Client: Which surface of the transcription antitermination protein RfaH does this minibinder cover?

Target: MAVQRAWYLLQTKPRQEERARENLENQGYDCFAPKLSAERIRRGKRQTVVEPMFPGYLFIYLDQVADNWRPIRSTRGVSRMVTFNDMPLPVDSDIIEELRQRVAGQEPQSELKSGDTVQICQGAFADLDAIFECYDGTERVVLLLNLLHRTQRLTMPLASIRRV

Starting binder: QLPNLVLELIIRIKIPNTNEWLPFSTEMKPGMKGKLELDLFEKDFKFEFEFDKKTGKIKGKIEVDDPDMEADYEAKPKKQQ

Folding the sequences together gives this model.
């Protein structure tokens, strides 16, 4: 038996990536439907939205292509398996892992609200939690930090913090 | 150029607004032809490939309706010659 596991590309019905992923995972398949956070202007308002990185597609991890195709194609939300000459088109697992890491590290950073908890990731205060107060211009933030049992108000670069 | 030569065809589509590429791999034997159509990033990609058994090379054609979208391909020998 040739044990060749690979990721393959599935086409879903429009805007049914999560429906397809859930139904496939309920059948025991390992799926990946990466999403990104983005800002959009909707009705004149800026909004943070989470959208598919590959609209209309998702990835599925299979170890035996021929035996596993039929339940996949009939799953609700799935339109077809992407093929080349009737063979599923494999994607290297290394790129899938890179996409997972990008998704895990991505956050919308366009707007923090007063009172949000953040973590400082650079400098003398690295690894401390702080409370976001407000922006100071385009690239700096004002934080509240508990140092030596006192609350301190500090200004530092936006790039030095991450959301919790 | 032998009848048992297998080439690995790697097709890549650049992910918009990044420096990352989404690669796809498949095998081609002499004389094989194939088409791939994808509707990614709201653009239609059409790939056509032929393994020309006389030259031993892959002939490829990529069509996309947006000149700013990037896709390419590459072919290399597979482990079994």
């Amino acid at each position: 038996m040739a044990v060749q596991r690979a990721w393959y590309l599935l086409q879903t019905k429009p805007r049914q990536e999560e429906r397809a992923r859930e139904n496939l995972e309920n059948q025991g398949y390992d799926c990946f439907a990466p999403k990104l956070s983005a800002e959009r202007i909707r009705r004149g308002k800026r909004q943070t939205v989470v959208e598919p990185m590959f609209p209309g597609y998702l990835f599925i991890y299979l170890d035996q292509v021929a035996d596993n195709w039929r339940p996949i194609r009939s799953t609700r939300g799935v339109s077809r398996m992407v093929t080349f000459n009737d063979m599923p088109l494999p994607v290297d697992s290394d790129i899938i892992e890179e996409l997972r890491q990008r998704v895990a590290g991505q956050e919308p950073q366009s707007e923090l609200k007063s009172g949000d908890t953040v973590q400082i990731c650079q400098g003398a205060f690295a690894d401390l939690d702080a409370i976001f107060e407000c922006y100071d211009g385009t690239e700096r933030v004002v934080l509240l930090l508990n140092l030596l049992h006192r609350t301190q108000r500090l200004t530092m670069p936006l790039a030095s913090i991450r959301r919790v | 150029q032998l009848p048992n030569l297998v080439l690995e065809l790697i097709i890549r589509i650049k992910i918009p607004n990044t420096n990352e590429w989404l690669p796809f791999s498949t095998e081609m034997k002499p004389g094989m032809k194939g088409k791939l159509e994808l509707d990614l990033f709201e653009k239609d990609f059409k790939f056509e490939f032929e393994f020309d058994k006389k030259t031993g090379k892959i002939k490829g054609k990529i069509e996309v309706d947006d000149p700013d979208m990037e896709a390419d391909y590459e072919a290399k020998p597979k482990k079994q010659q």

Consultant: A largely hydrophobic patch of strands and loops, bordered by a helix. The binder's second and third strands and nearby loops supply most of the contact. Every structure and effect here is a computed prediction, with no binding measurements behind it.

Client: Binder W21, in the second strand, only grazes target I95. What does W21M do?

Consultant: It is predicted to stabilize the complex and becomes the running best. Methionine also just grazes I95, so the contacts don't explain the gain.

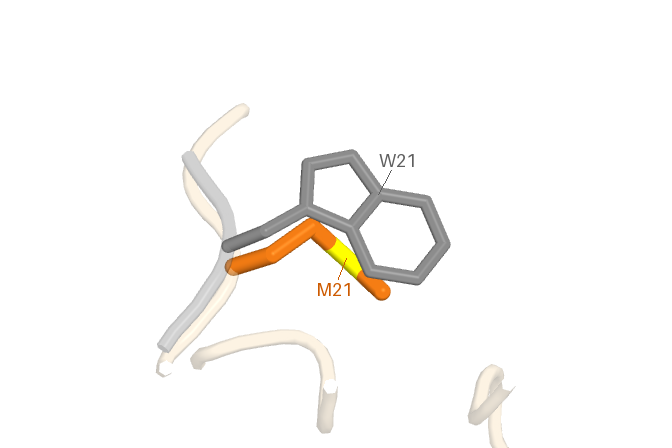
W21M, with the old side chain gray and the new one orange; target residues, otherwise blue, are too distant to appear. The close-ups each come from a single predicted structure, whose polar contacts are dashed; the description keeps to bonds found in a majority of the models.

Client: Third-strand K35 brushes target T83, F84 and N85. What about K35Y?

Consultant: That variant scores below the running best. Tyrosine makes the same light contacts, while binder L38 loses target Y57. The ring may nudge the strand without adding useful packing.

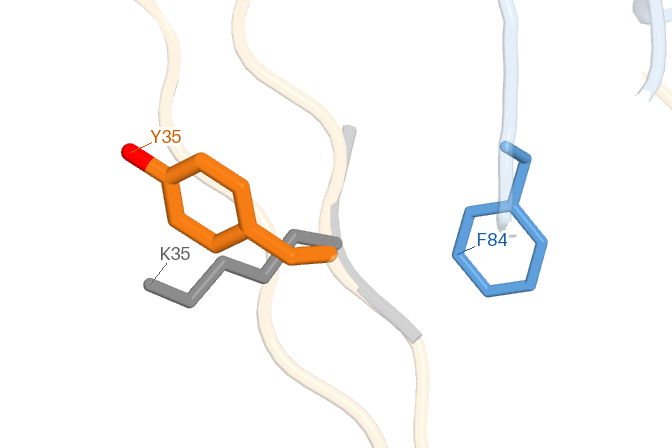
K35Y beside target F84, with the old binder laid onto the new pose.

Client: And E42G, at a loop residue with no steady target contact?

Consultant: The prediction hardly moves, so E42 stays. Glycine makes no lasting contact either, which probably explains the indifference.

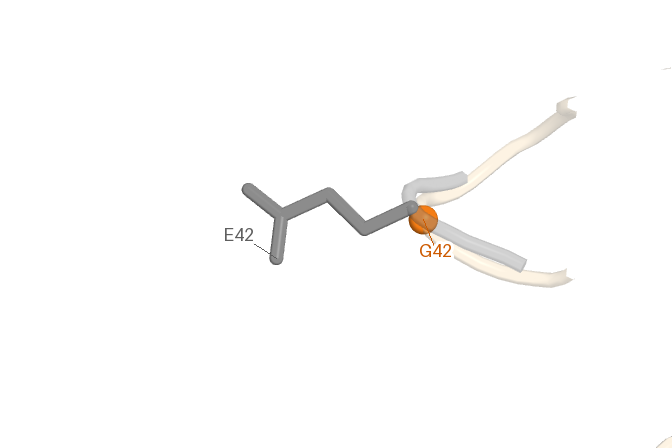
E42G, with no target residue near enough to draw.

Client: Its loop neighbor F41 rests on target F54. How does F41L fare?

Consultant: The modelled interaction gets weaker, and F41 is kept. Leucine meets target P55 instead; binder L22 loses target F59, and binder S25 loses its backbone hydrogen bond to target P90. In this setting, the ring seems to help seat the binder.

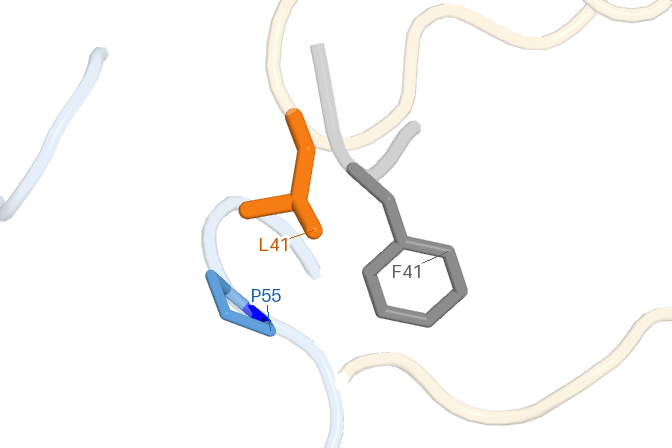
F41L near target P55, with the old binder laid onto the new pose.

Client: Second-strand E20 lies against I95 and E98 of the target helix. What happens with E20L?

Consultant: This variant is more likely to bind, by the model, and becomes the running best. Leucine keeps both contacts and also lies against target R102. It plausibly helps by removing repulsion between two glutamates while offering the helix a nonpolar surface.

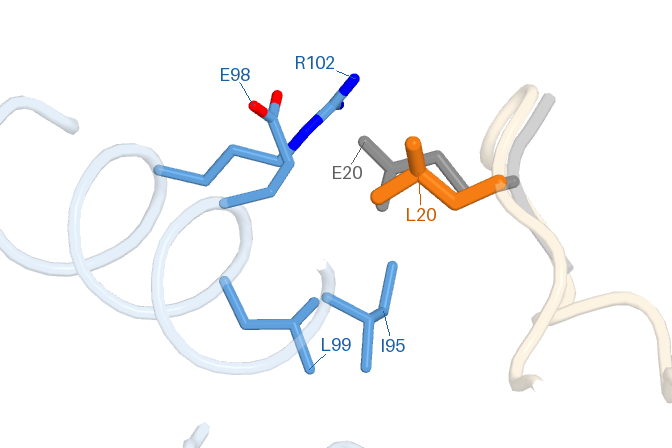
E20L with target I95, E98, L99 and R102.

Client: What about K53P, in a binder loop that doesn't steadily touch the target?

Consultant: It scores level with the running best and isn't retained. Proline stays off the interface too.

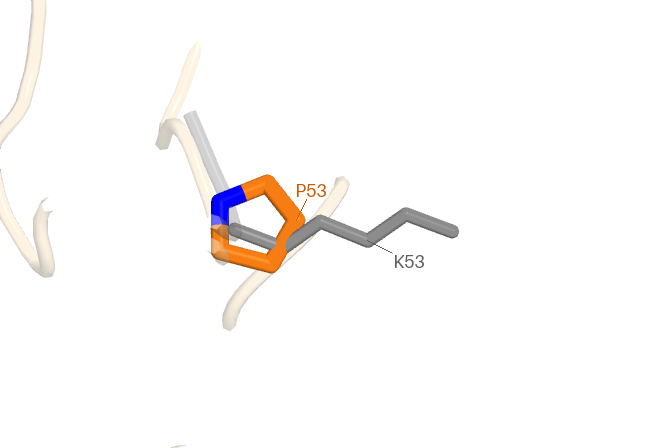
K53P, with no target residue close enough to show.

Client: Third-strand L38 sits against target V82. Does L38I matter?

Consultant: Not appreciably, so leucine stays. Isoleucine touches target Y57 as well as V82, but the two similarly sized hydrophobic side chains apparently serve equally well.

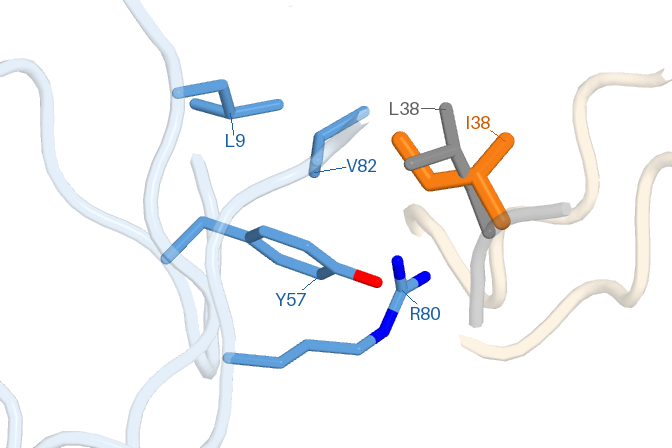
L38I among target L9, Y57, R80 and V82.

Client: Binder S25 has that backbone hydrogen bond to target P90. What does S25L do?

Consultant: The modelled interaction is about the same, and serine remains. Leucine preserves the bond and adds contact with target D92. This position probably contributes mainly through its backbone.

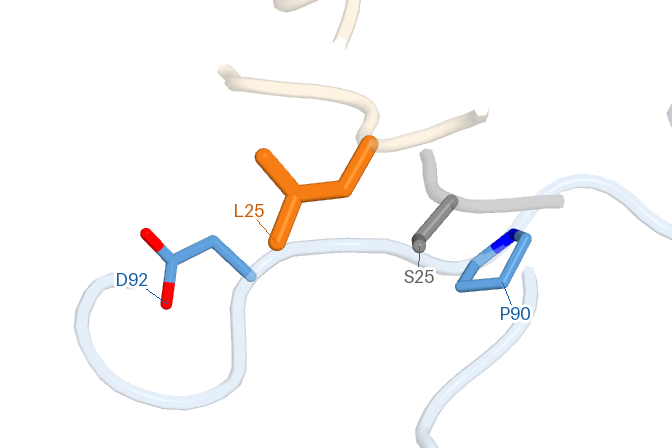
S25L beside target P90 and D92.

Client: In the running best, K35 lightly touches target T83 and F84. How about K35R?

Consultant: It is essentially a tie, so lysine stays. Arginine keeps the positive charge and skims those residues plus N85, seemingly too lightly to matter.

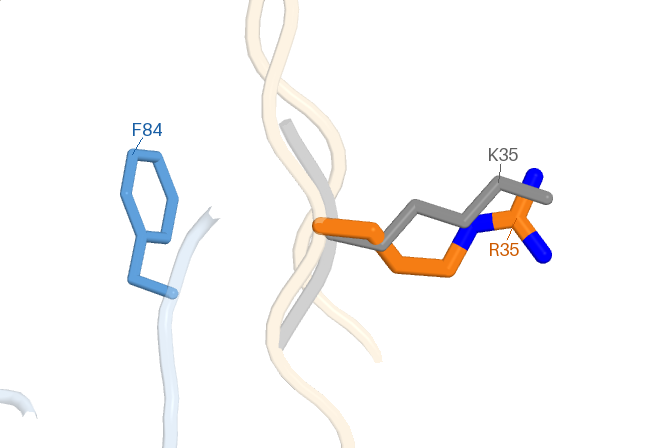
K35R next to target F84.

Client: Take M21W+L38I+F45W+D52S. M21 grazes target I95 and L38 contacts target V82, while fourth-strand F45 and D52 have no steady target partner.

Consultant: Together they are predicted to stabilize the complex, and all carry forward, restoring W21. That tryptophan still grazes I95, and W45 and S52 remain off the interface. I38 adds contact with target Y57, and binder D39 gains a hydrogen bond to it, while binder I15 loses target I95. Closer engagement of Y57 may help, but L38I alone is neutral, and no single substitution can take the credit.

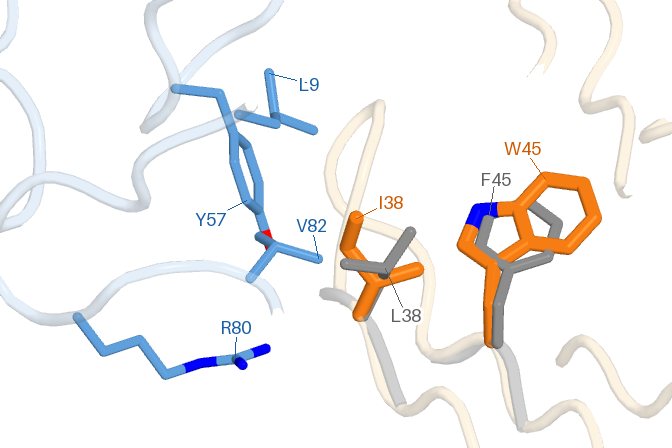
L38I and F45W, with target L9, Y57, R80 and V82.

Client: Binder loop residue L40 nestles among target L9, F54 and Y57. What does L40W do?

Consultant: It scores far below the running best and is dropped. Tryptophan has the same partners, and binder L22 gains target I95, so lost contacts aren't the explanation. The double ring may simply be too bulky for this niche.

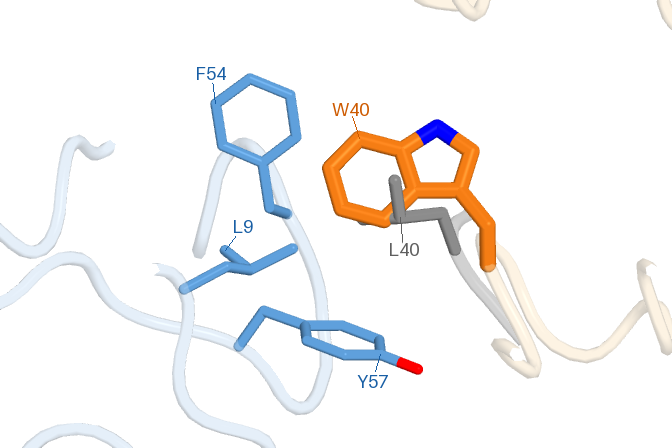
L40W among target L9, F54 and Y57.

Client: Second-strand L22 leans on target F54 and F59. And L22F?

Consultant: It is predicted to destabilize the complex, so leucine stays. Phenylalanine additionally reaches target V91 and I95, but binder F24 loses V91, and binder P23 loses its packing and backbone hydrogen bond with target D92. The larger residue appears to displace its neighbors.

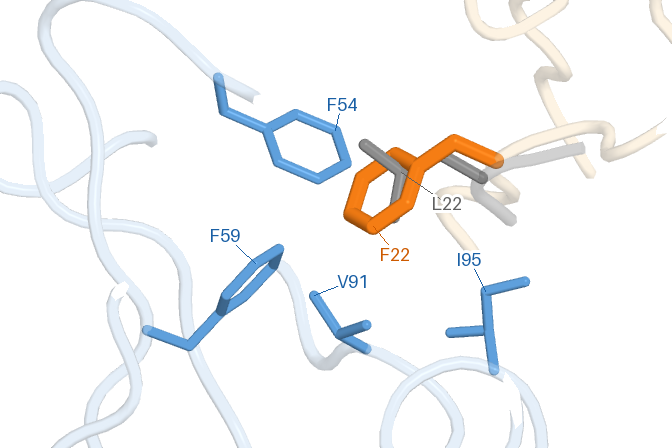
L22F with target F54, F59, V91 and I95.

Client: What about F24R+K35T+D39T+F49Y? F24 covers target L9, L89 and V91; K35 skims target T83, F84 and N85; D39 touches and hydrogen-bonds to target Y57; and F49 meets target F84.

Consultant: By the model, this variant is far less likely to bind, and it is set aside. Its placement is too uncertain to read new contacts. Putting arginine's charge into a hydrophobic patch is a plausible cause, though the other substitutions could contribute.

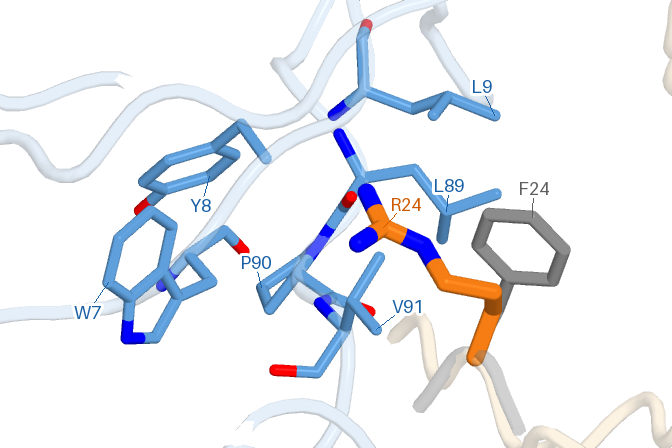
F24R laid onto the earlier design's pose, with target W7, Y8, L9, L89, P90 and V91.

Client: F41 still rests on target F54. What does F41V give?

Consultant: The modelled interaction gets much weaker, so F41 remains. Valine has no steady target contact, binder I38 loses target V82, and binder D39 loses a hydrogen bond to target Y57. Valine is probably too short to reach F54 and anchor the loop.

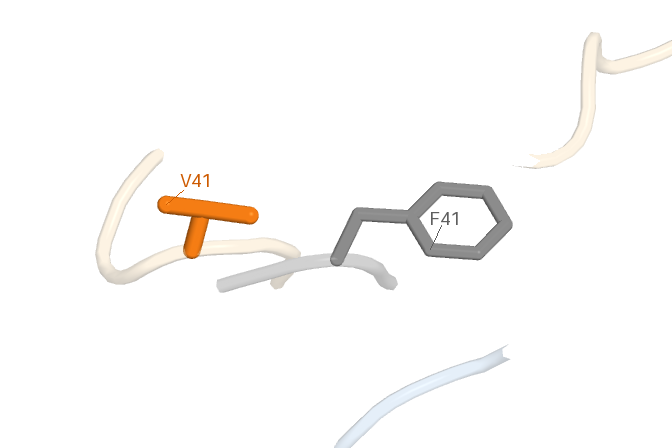
F41V, with the old binder laid onto the new pose and no target residue near enough to draw.

Client: Consider P23K+F24I+L40F+F41L. P23 contacts target D92 and I95, and F24 target L9, L89 and V91. L40 touches target L9, F54 and Y57, and F41 shares F54.

Consultant: The variant scores about even with the running best and isn't adopted. K23 keeps the backbone bond to D92 but loses I95, I24 loses target L9, and F40 and L41 retain their positions' partners. Binder I15 and L22 pick up I95, while binder I38 loses Y57. Since F41L alone scores lower in an earlier design, its surroundings may compensate here, perhaps through the ring at position 40.

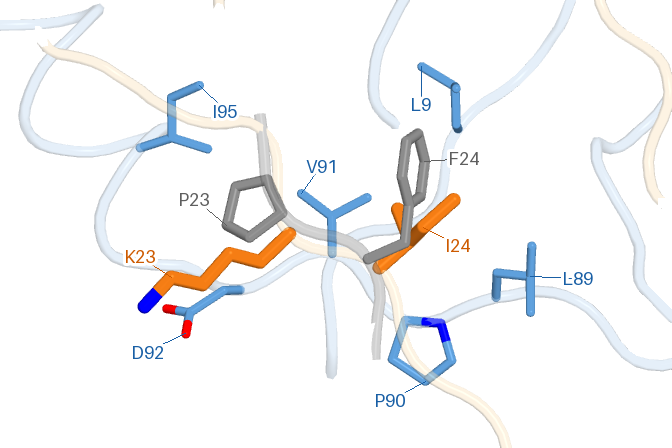
P23K and F24I with target L9, L89, P90, V91, D92 and I95.

Client: And I15M+F24A+K35G+E37S? Loop residue I15 touches target F54, F24 covers target L9, L89 and V91, K35 skims target T83 through N85, and E37 has a backbone hydrogen bond to target R80.

Consultant: That set is predicted to destabilize the complex greatly and is discarded. The binder shifts: M15 reaches target F54, F59 and I95, A24 moves to target F84, S37 only brushes F84, and G35 has no steady contact. Binder L22 loses F59, and binder P23 loses target D92. Removing the large anchor at position 24 may allow the slide, but that substitution isn't isolated.

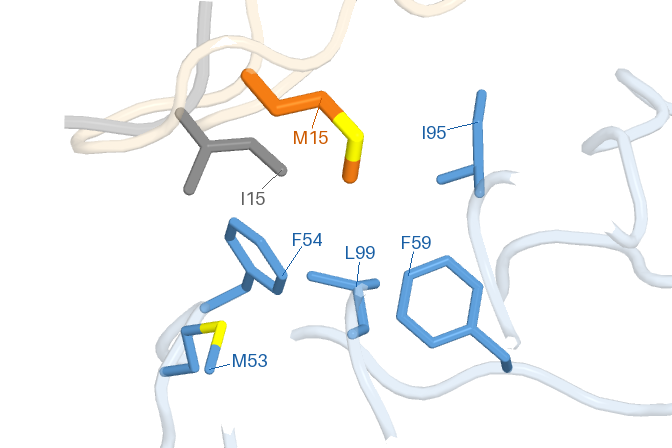
I15M with target M53, F54, F59, I95 and L99.

Client: Which design is best overall?

Consultant: The one carrying E20L+L38I+F45W+D52S relative to the start. It scores far above the starting binder, and its interface is predicted with confidence.

Final binder: QLPNLVLELIIRIKIPNTNLWLPFSTEMKPGMKGKLEIDLFEKDWKFEFEFSKKTGKIKGKIEVDDPDMEADYEAKPKKQQ

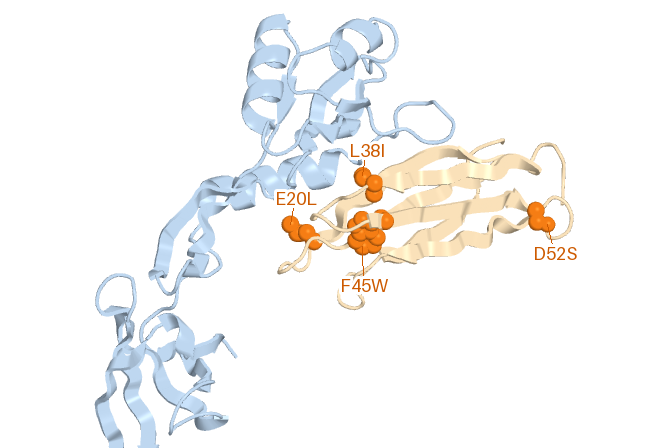
The final complex, with the target pale blue, the binder pale orange and side chains that differ from the start as orange spheres.

Client: So what does this target want from a binder?

Consultant: The predictions favor hydrophobic side chains of fitting size. On the binder's second strand, that means leucine at 20 against the target helix, leucine at 22 on target F54 and F59, and a substantial nonpolar residue at 24 over target L89 and V91. Leucine or isoleucine suits 38, while binder L40 and F41 together cover target F54 and Y57. Binder L9, T26, M28 and F49 surround target F84, though their individual contributions are untested. Hydrogen bonds from binder positions 23, 25, 37 and 39 to target D92, P90, R80 and Y57, respectively, appear to hold the alignment.

The predictions disfavor negative charge beside target E98 and, on the binder, phenylalanine at 22, tyrosine at 35, tryptophan at 40, or shrinking 41 on its own. Charged or tiny residues at 24 also look risky, although that evidence comes only from combined substitutions.